# Reading an antibody interface, one edit at a time

The target is an Imm3 family immunity protein from Paenibacillus macerans, possibly only one domain of it. The binder is an antibody Fv with two chains, VH and VL. Residues are numbered sequentially along each chain shown, not by an antibody scheme. All structures and outcomes here are computed by a model that judges the interface; none is measured.

Target: MWYYDEMTNEVNRYYSSISSDSETKDAIAKVVLDRFKRDCRNTKSEKIVVYTTLAERLLNDSLTESIEYQNIKNTLKEFNVDEVGEQLSNDEKQKLQLRIRRVLNHLSDDTH

Starting design: VH: EVQLQQSGPELVKPGASVKVSCKASGYLTNTGKIYWVKQNHGESLEWIAYIRVGSGKTFYNQKFQGKATVTLDKSSSTAFMHLNSLTSEDSAVYYCAREQNGFIFWGQGTLVTVSA VL: QAVVTQESALTTSPGETVTLTCRSSTGSIAEEALANWVQEKPDHLFSGLIGVFGDRAPGVPARFSGSLTGDKAVLTITGAQTEDEAIYFCALQYKRHVVFGGGTKLTVL

Predicted structure:
């Protein structure tokens, strides 16, 4: 329970702290991923929450051209919510699944 | 924080045009969206349009297509909304709002009155 | 084409927990949209409460929280205060457009 909200908040906070610099917006996905790779002990639930949260921010900002975003999207496509077992509550699993489906259903405002 | 300052009230005749400005100050990013919203008779809100700060791309409510044109001058951090061919139905308070890092900051509103 | 529906009015008392709801005529919200919440106080003073990612805006009291389920967005005020008397709008942020709800007038007696 607290891991889901805590990880979501940490990703959002860090993303916000670096998004103000115009020179880094092309690299935001890499910078955020590198930050959380170093600091997380990377349970499956932590990784999926980080990926989902970052993808939501990148979609909102139309920053979806990077290889990092495409790798995140592919990981979310293959994700089965049952894989996190009891690391997330049933409510958290349901929220996460809906968030992932929203990410996967959307294209950039500028696409295609 | 982000603050938005809108231009002052407008009293105009039918058929005229008006241009409302919205100047942003504070901690500004190069991402997010700037919205324009109409408040009818102090009650309901209608989304008019938004412009993406980064790309400059605009999206309009179909109802306001042809009525409103929105622009952004990045160098002055000022957004504009131009309303053309005004009628009494356009009399309202108009707001700008800025989404930045998920949070939405509102301007103080601009009263537009269309009167013969 | 979506119509976003909110309760027109709610009455609560200081200390009570109150929930405000926001629904889309097209059914599901969470698969297609993000939701944010705005407070309007007299006289036409608009402030963001809950951002599009569900966080409280800076300076917003902890008694306010937002959630988004499959078919509705919910604003919860846990322990309402008299100063919370206001009109509350939800907005649904779709891919290329935004739809406001009609607003809920909250009275705190």
């Amino acid at each position: 329970m607290w891991y889901y909200d805590e990880m979501t908040n940490e990703v959002n906070r860090y993303y916000s702290s670096i998004s103000s610099d115009s020179e880094t917006k092309d690299a935001i996905a890499k910078v955020v991923l590198d930050r959380f790779k170093r600091d997380c002990r990377n349970t499956k639930s932590e990784k999926i929450v980080v990926y989902t949260t970052l993808a939501e921010r990148l979609l909102n900002d139309s920053l979806t051209e990077s290889i990092e975003y495409q790798n995140i999207k592919n990981t979310l496509k293959e994700f089965n919510v049952d894989e996190v077992g009891e690391q997330l509550s049933n409510d958290e699993k349901q929220k996460l699944q809906l968030r992932i489906r929203r990410v996967l259903n959307h294209l950039s405002d500028d696409t295609h | 924080e982000v603050q938005l300052q809108q231009s002052g009230p407008e009293l105009v005749k039918p058929g005229a045009s008006v241009k409302v400005s919205c100047k942003a100050s504070g901690y500004l990013t190069n991402t997010g969206k700037i919205y324009w919203v109409k408040q009818n008779h102090g009650e309901s809100l209608e989304w008019i349009a938004y412009i993406r700060v980064g790309s400059g791309k605009t999206f309009y409510n179909q109802k306001f297509q042809g009525k409103a044109t929105v622009t952004l001058d990045k160098s002055s951090s000022t957004a504009f909304m131009h309303l053309n061919s005004l009628t009494s139905e356009d009399s309202a308070v108009y707001y700008c709002a800025r989404e930045q890092n998920g949070f939405i900051f509102w301007g103080q509103g601009t009263l537009v009155t269309v009167s013969a | 084409q979506a119509v976003v529906t909110q309760e027109s009015a709610l009455t609560t008392s200081p200390g009570e927990t109150v929930t405000l709801t926001c629904r889309s005529s097209t059914g599901s919200i969470a698969e297609e949209a993000l939701a944010n919440w705005v407070q309007e106080k007299p006289d036409h003073l608009f402030s963001g409460l809950i951002g599009v990612f569900g966080d409280r805006a800076p300076g917003v009291p902890a008694r306010f929280s937002g959630s988004l389920t499959g078919d509705k967005a919910v604003l919860t005020i846990t322990g309402a205060q008299t100063e919370d008397e206001a009109i509350y709008f939800c907005a649904l942020q779709y891919k290329r457009h935004v739809v406001f709800g009609g607003g809920t007038k909250l009275t705190v007696l």

The modelled site is mostly helical, with loops at its edges. VH reaches target Ser16, Ser19 and Ser20 on one side, and Asn60, Asp61, Ser62 and Asp109 on the other. In its third loop, Glu99 hydrogen-bonds to target Asn60 and Asn101 to target Ser19. VL covers the helix around target Leu98, Arg101 and Arg102: Glu31 forms a salt bridge with Arg101, Phe53 packs against Glu56, Arg57 and Asn60, and Lys95 holds the backbone of Leu107.

Each step below is tried on the working design, the best so far, and compared with it.

## VH p.Asn101Asp

Problem: Classify the effect of VH p.Asn101Asp, in the third heavy loop, on interface affinity: enhancing, neutral or detrimental?

Solution: Detrimental, by prediction, so Asn101 stays. It packs on target Ser16 and hydrogen-bonds to Ser19; with Asp the model settles on no reliable pose. The two side chains are nearly the same size, so the added negative charge is the likelier cause.

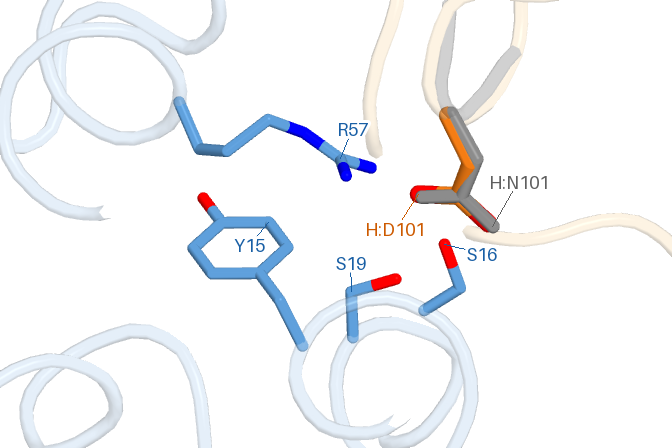
VH p.Asn101Asp laid onto the earlier pose, with the old side chain gray, the new one orange and target Tyr15, Ser16, Ser19 and Arg57 blue. Only one of the repeated predictions is pictured each time, with dashes for its possible hydrogen bonds; the description keeps to bonds found in a majority of the models.

## VH p.Leu28Thr with VH p.Asn101Trp

Problem: Could I trouble you to assess whether p.Leu28Thr and p.Asn101Trp, both in VH, make a better or a worse binder?

Solution: A much worse one, the model predicts, and neither edit is kept. Leu28 has no steady target contact, while Asn101 has the serine contacts just described. No dependable pose survives. Trp may be too bulky for Asn101's place, though the pairing leaves the blame unproven.

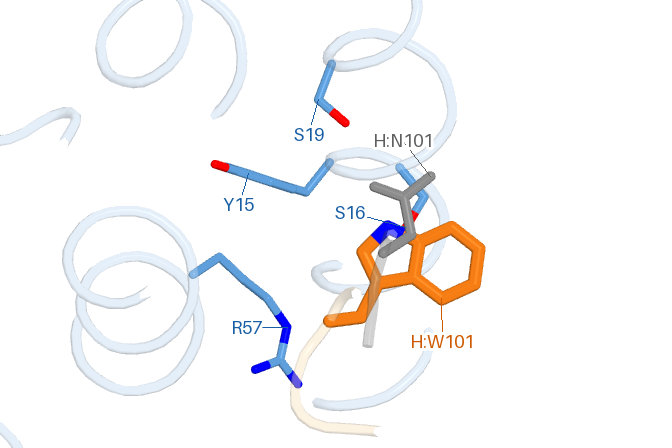
VH p.Asn101Trp beside target Tyr15, Ser16, Ser19 and Arg57.

## VL p.Glu31Arg

Problem: Is the VL p.Glu31Arg variant worth synthesizing if the goal is tighter binding?

Solution: No; it is predicted to bind far worse, and Glu31 stays. In the first light loop, Glu31 packs on target Leu98 and Arg101 and forms a salt bridge with Arg101. The variant has no trustworthy pose. Arg probably sets positive charge against positive charge.

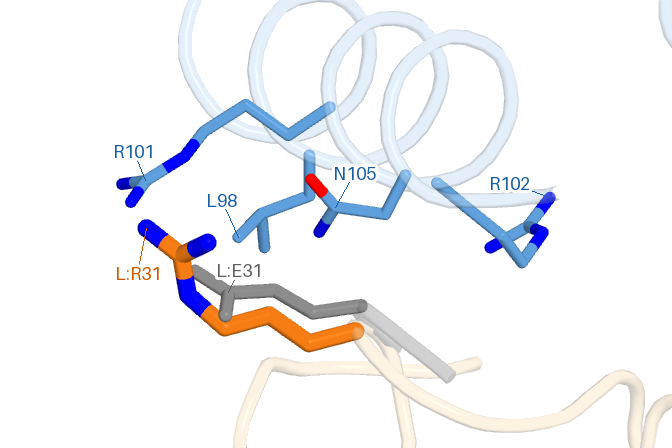
VL p.Glu31Arg laid onto the earlier pose, near target Leu98, Arg101, Arg102 and Asn105.

## VL p.Ala33Trp with VL p.Lys95Leu

Problem: If p.Ala33Trp and p.Lys95Leu both went into VL, would the complex be more or less stable?

Solution: Far less stable, according to the model, so the working design is unchanged. Ala33 only brushes target Arg102, but Lys95 packs on Leu107 and hydrogen-bonds to its backbone. The pose becomes unreliable. Leu cannot replace Lys95's side-chain hydrogen bond, which may contribute; the large Trp may too.

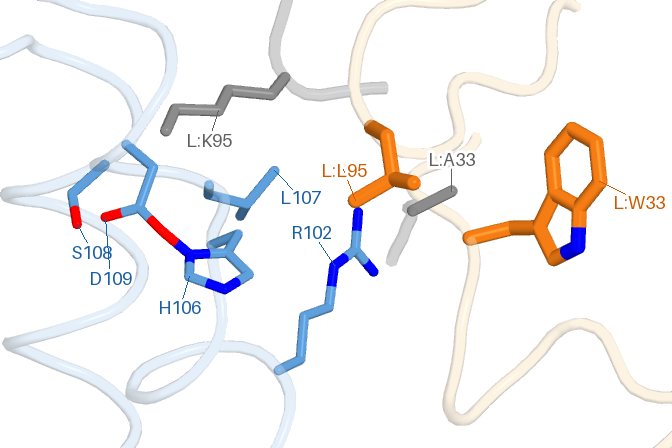
VL p.Lys95Leu and p.Ala33Trp near target Arg102, His106, Leu107, Ser108 and Asp109.

## VL p.Glu32Leu

Problem: How would you classify VL p.Glu32Leu for interface affinity: enhancing, neutral or detrimental?

Solution: Enhancing, as predicted, and Leu32 joins the working design. Glu32 makes only slight contact with target Arg102 and His106. With Leu, the residue's backbone hydrogen-bonds to His106. Since that bond isn't made by the new side chain, the contacts only partly explain the gain.

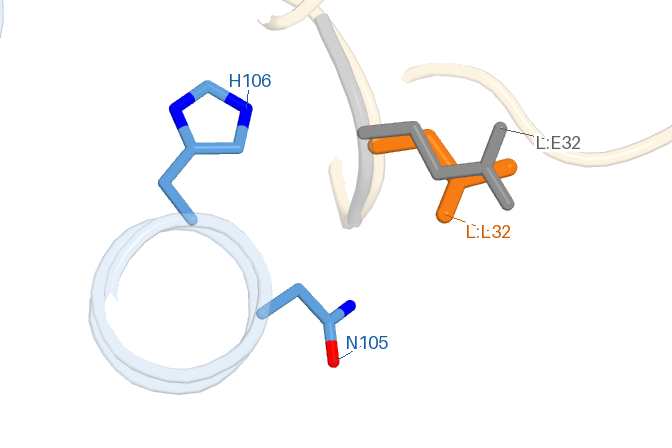
VL p.Glu32Leu beside target Asn105 and His106.

## VH p.Arg52Glu with VL p.Leu34Tyr

Problem: Do VH p.Arg52Glu and VL p.Leu34Tyr together turn the working design into a better or a worse binder?

Solution: A better one, the model predicts; both edits are carried forward. Arg52 hydrogen-bonds to the backbone of target Asn60 and packs on Ser62, whereas Glu52 hydrogen-bonds to Ser62. VH Lys33 now bonds to the Asn60 backbone. Leu34 packs on Arg102 alone; Tyr34 also covers Glu56 and His106, perhaps thanks to its larger aromatic surface. The edits' shares can't be separated.

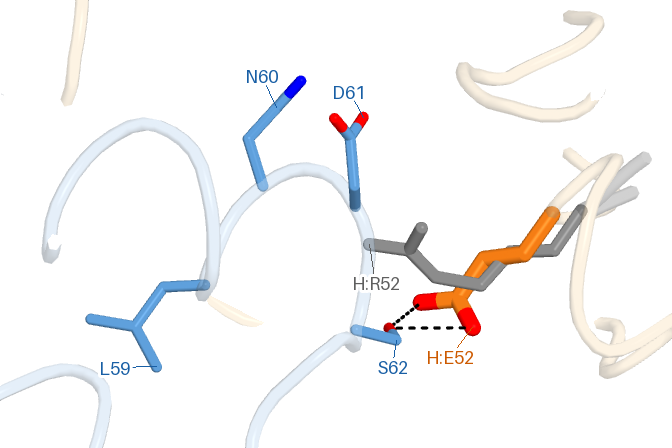
VH p.Arg52Glu near target Leu59, Asn60, Asp61 and Ser62.

## VH p.Glu99Asp with VL p.Tyr94Pro

Problem: Would a variant with VH p.Glu99Asp and VL p.Tyr94Pro be worth synthesizing for tighter binding?

Solution: Probably not; weaker binding is predicted, and both edits are dropped. Asp99 keeps the hydrogen bond to target Asn60, and position 94 still only grazes His106. The losses lie elsewhere: VH Asn101 releases Arg57, and the backbones of VL Glu31 and Ala33 release Asn105 and Arg102. Asp's shorter side chain may disturb the fit, but Pro could matter as well.

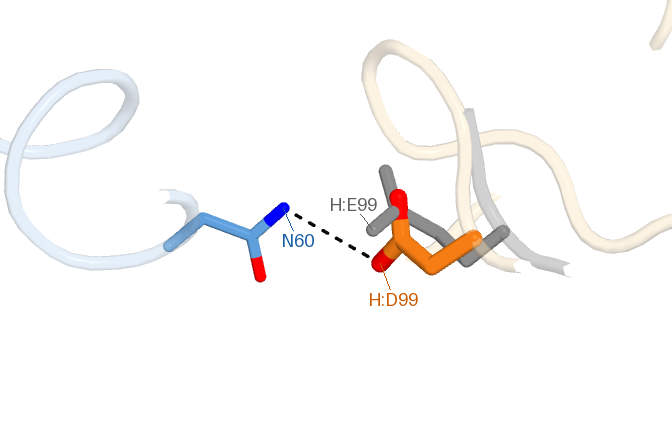
VH p.Glu99Asp beside target Asn60.

## VL p.Leu32Ile with VL p.Tyr34Val

Problem: With p.Leu32Ile and p.Tyr34Val in VL, should the complex become more or less stable?

Solution: Less stable, in the model's estimate, so Leu32 and Tyr34 remain. Ile32 keeps the backbone hydrogen bond to target His106 and adds packing on Asn105. Val34, however, gives up Tyr34's packing on Glu56 and His106 and merely touches Arg102. Val's smaller surface is a plausible reason, though the edits came together.

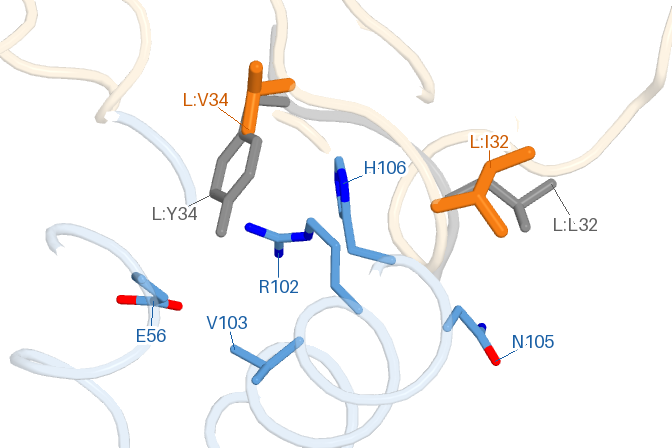
VL p.Leu32Ile and p.Tyr34Val near target Glu56, Arg102, Val103, Asn105 and His106.

## VH p.Lys33Ile with VL p.Tyr94Asp

Problem: Is the joint effect of VH p.Lys33Ile and VL p.Tyr94Asp on affinity enhancing, neutral or detrimental?

Solution: Strongly detrimental, by prediction; the working design stands. Lys33 hydrogen-bonds to both the side chain and the backbone of target Asn60, while Tyr94 has little contact. The variant yields no pose to rely on. Ile's side chain can't form hydrogen bonds, which probably hurts, but Asp94's share is unknown.

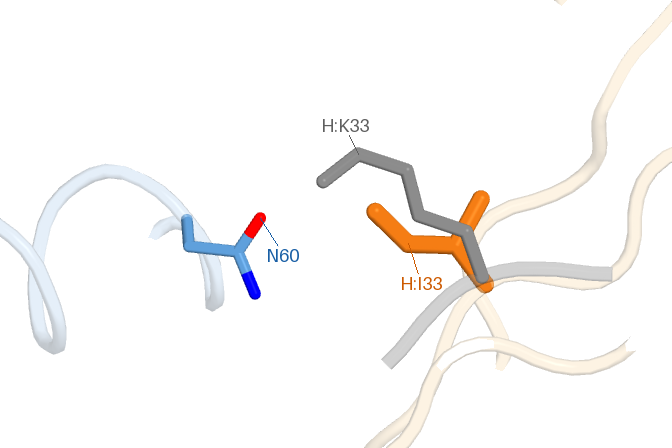
VH p.Lys33Ile laid onto the earlier pose, beside target Asn60.

## VH p.Leu28Ser with VH p.Gly54Asn

Problem: Might I ask whether p.Leu28Ser and p.Gly54Asn, both in VH, give a better or a worse binder?

Solution: A better binder is predicted, and both edits enter the working design. Ser28 has no steady contact. Gly54 just touches target Lys25, whereas Asn54 hydrogen-bonds to Lys25 and to the Ser62 backbone. The polar side chain that Gly lacks probably helps, although Ser28 arrived with it.

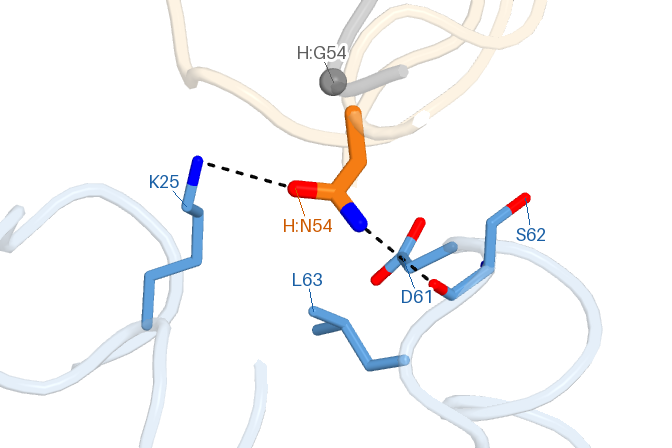
VH p.Gly54Asn near target Lys25, Asp61, Ser62 and Leu63.

## VL p.Ala33Asp with VL p.Tyr34Met

Problem: Is it worth making the variant with VL p.Ala33Asp and p.Tyr34Met if tighter binding is the goal?

Solution: No, much weaker binding is expected, and neither edit is kept. Asp33 gains a salt bridge with target Arg101 and a hydrogen bond to Asn105. Yet Met34 loses Tyr34's hydrogen bond to Glu56 and its packing there and on Arg102, and the whole pose shifts. New charged contacts evidently don't guarantee a better prediction.

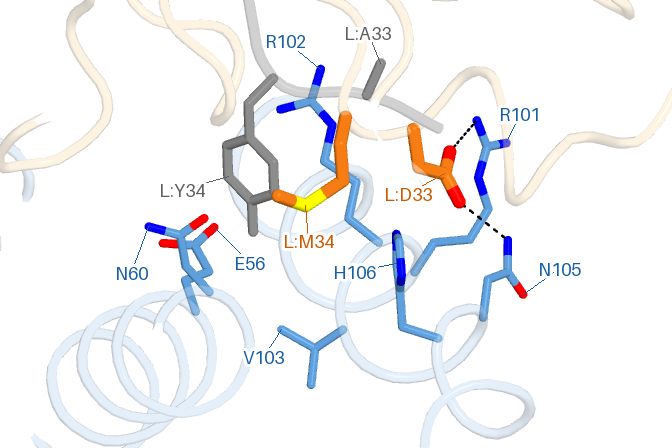
VL p.Tyr34Met and p.Ala33Asp near target Glu56, Asn60, Arg101, Arg102, Val103, Asn105 and His106.

## VH p.Lys33Gln with VL p.Glu31Leu

Problem: Do VH p.Lys33Gln and VL p.Glu31Leu leave the complex more or less stable?

Solution: Far less stable, the model predicts, so both original residues stay. Lys33 holds target Asn60, and Glu31 packs on Leu98 and Arg101. No convincing pose remains. Gln is polar but uncharged and shorter than Lys, and Leu drops the negative charge facing Arg101; either could contribute.

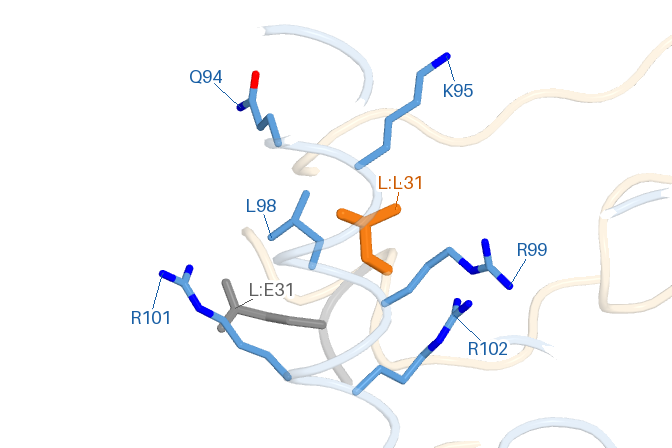
VL p.Glu31Leu laid onto the earlier pose, near target Gln94, Lys95, Leu98, Arg99, Arg101 and Arg102.

## VH p.Glu52Arg with VL p.Gln93Gly

Problem: Classify VH p.Glu52Arg combined with VL p.Gln93Gly: enhancing, neutral or detrimental for affinity?

Solution: Detrimental, as modelled, and Glu52 and Gln93 remain. Arg52 hydrogen-bonds to target Ser62 and the Asn60 backbone, one partner more than Glu52 has. Meanwhile VH Asn54 loses the Ser62 backbone and VL Tyr34 loses its bond to Glu56. Those losses may outweigh the gain; Gly93's part is unclear.

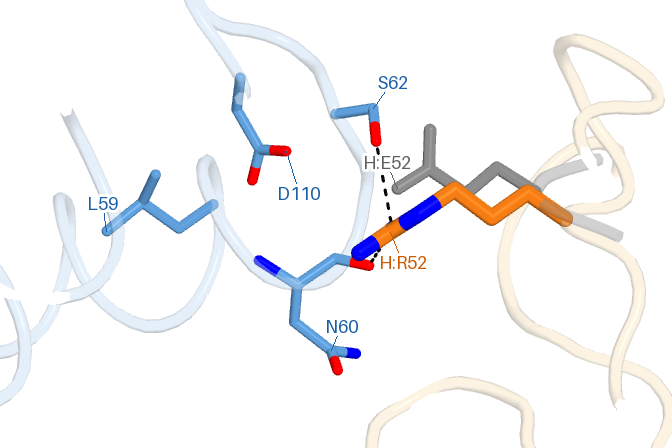
VH p.Glu52Arg near target Leu59, Asn60, Ser62 and Asp110.

## VH p.Glu52Leu with VL p.Leu32His

Problem: Would VH p.Glu52Leu and VL p.Leu32His make this a better or a worse binder?

Solution: A worse one, by prediction; neither edit is adopted. Leu52 can't keep Glu52's hydrogen bond to target Ser62, a likely cost of its nonpolar side chain. His32 retains the backbone bond to His106. Asn54 swaps its bonds to Lys25 and the Ser62 backbone for one to the Asp61 backbone. The pair's effects stay entangled.

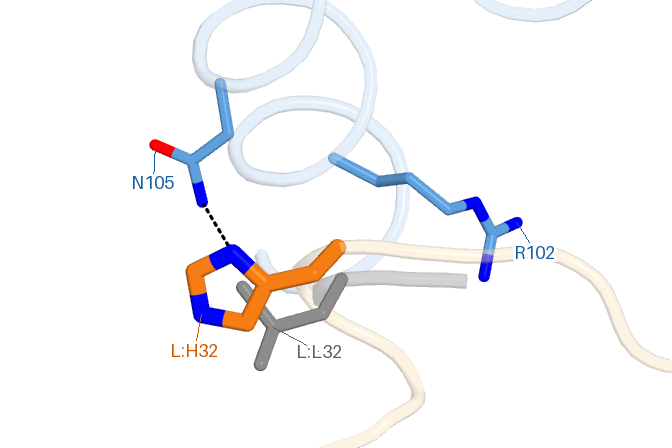
VL p.Leu32His near target Arg102 and Asn105.

## VH p.Asn101Ser with VL p.Leu32Ile

Problem: For tighter binding, is the variant carrying VH p.Asn101Ser and VL p.Leu32Ile worth synthesizing?

Solution: No; it is predicted to bind far worse, and the working design holds. Asn101 hydrogen-bonds to target Ser19 and Arg57, but Ser101 only skims Ser16, perhaps because it is too short. Ile32 keeps its backbone bond to His106. VL Tyr34 also loses its contacts with Glu56.

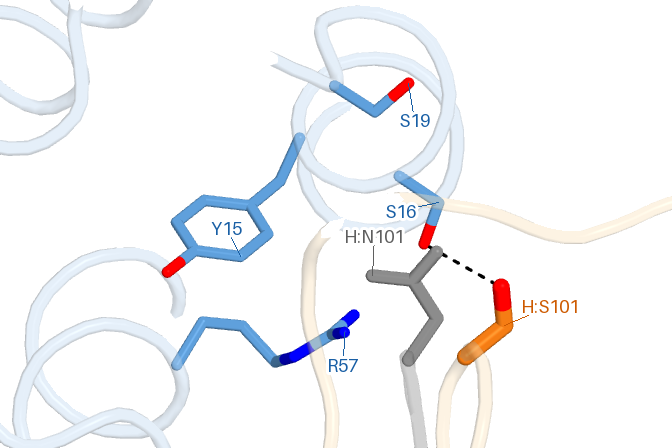
VH p.Asn101Ser near target Tyr15, Ser16, Ser19 and Arg57.

## VH p.Thr31Ile with VH p.Ser55Asn and VL p.Tyr94Phe

Problem: If VH p.Thr31Ile, VH p.Ser55Asn and VL p.Tyr94Phe all went in, would the complex be more or less stable?

Solution: More stable, the model predicts, and all three are carried forward. Thr31 packs on target Asp61 alone; Ile31 packs on Lys25, Asp61 and Leu63. Its larger nonpolar surface may help. Asn55 and Phe94 contact the target as faintly as their predecessors, so the contacts don't reveal their shares.

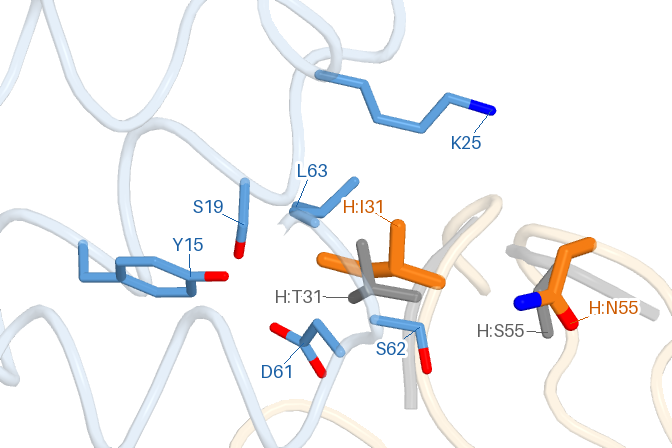
VH p.Thr31Ile and p.Ser55Asn near target Tyr15, Ser19, Lys25, Asp61, Ser62 and Leu63.

## The final design

The working design after this step is the best overall, and is predicted to bind far better than the start. It carries Ser28, Ile31, Glu52, Asn54 and Asn55 in VH, and Leu32, Tyr34 and Phe94 in VL.

Final design: VH: EVQLQQSGPELVKPGASVKVSCKASGYSTNIGKIYWVKQNHGESLEWIAYIEVNNGKTFYNQKFQGKATVTLDKSSSTAFMHLNSLTSEDSAVYYCAREQNGFIFWGQGTLVTVSA VL: QAVVTQESALTTSPGETVTLTCRSSTGSIAELAYANWVQEKPDHLFSGLIGVFGDRAPGVPARFSGSLTGDKAVLTITGAQTEDEAIYFCALQFKRHVVFGGGTKLTVL

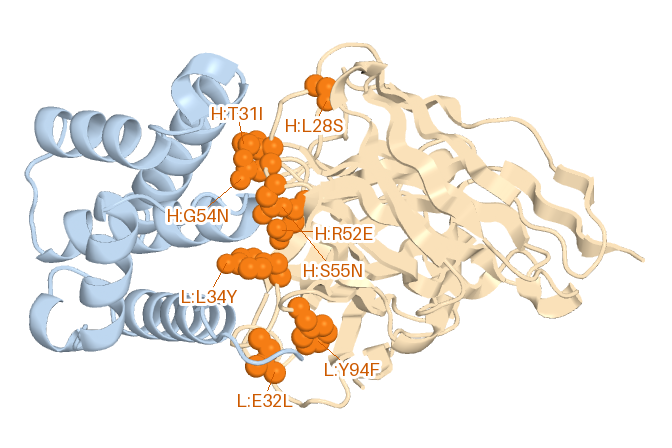
The whole final complex, target pale blue and binder pale orange, with side chains that differ from the start as orange spheres.

## What this target wants from a binder

The predictions favor a negative side chain at VL 31, facing target Arg101. Arg there fares far worse on its own, and Leu does so in a pair. At VH 101 they favor Asn, whose amide reaches Ser19 and Arg57: Asp is worse alone, and Trp and Ser are far worse in pairs.

Other lessons are less certain because edits came together. VH 33 seems to need Lys for Asn60, since Ile and Gln both accompany large losses. VL 34 appears to suit Tyr, which spans Glu56, Arg102 and His106 better than Leu, Val or Met. At VH 52, Glu accompanies better predictions than Arg or Leu. Asn at VH 54 and Ile at VH 31 each arrive with a gain, adding polar contacts and nonpolar packing respectively. At VL 32, Leu improves on Glu by itself, while Ile and His appear only in weaker combinations.

What to avoid is positive charge against Arg101, the loss of side chains that hold Asn60 or Ser19, and counting contacts as proof: Arg52 and Asp33 both gain bonds in variants predicted to be worse.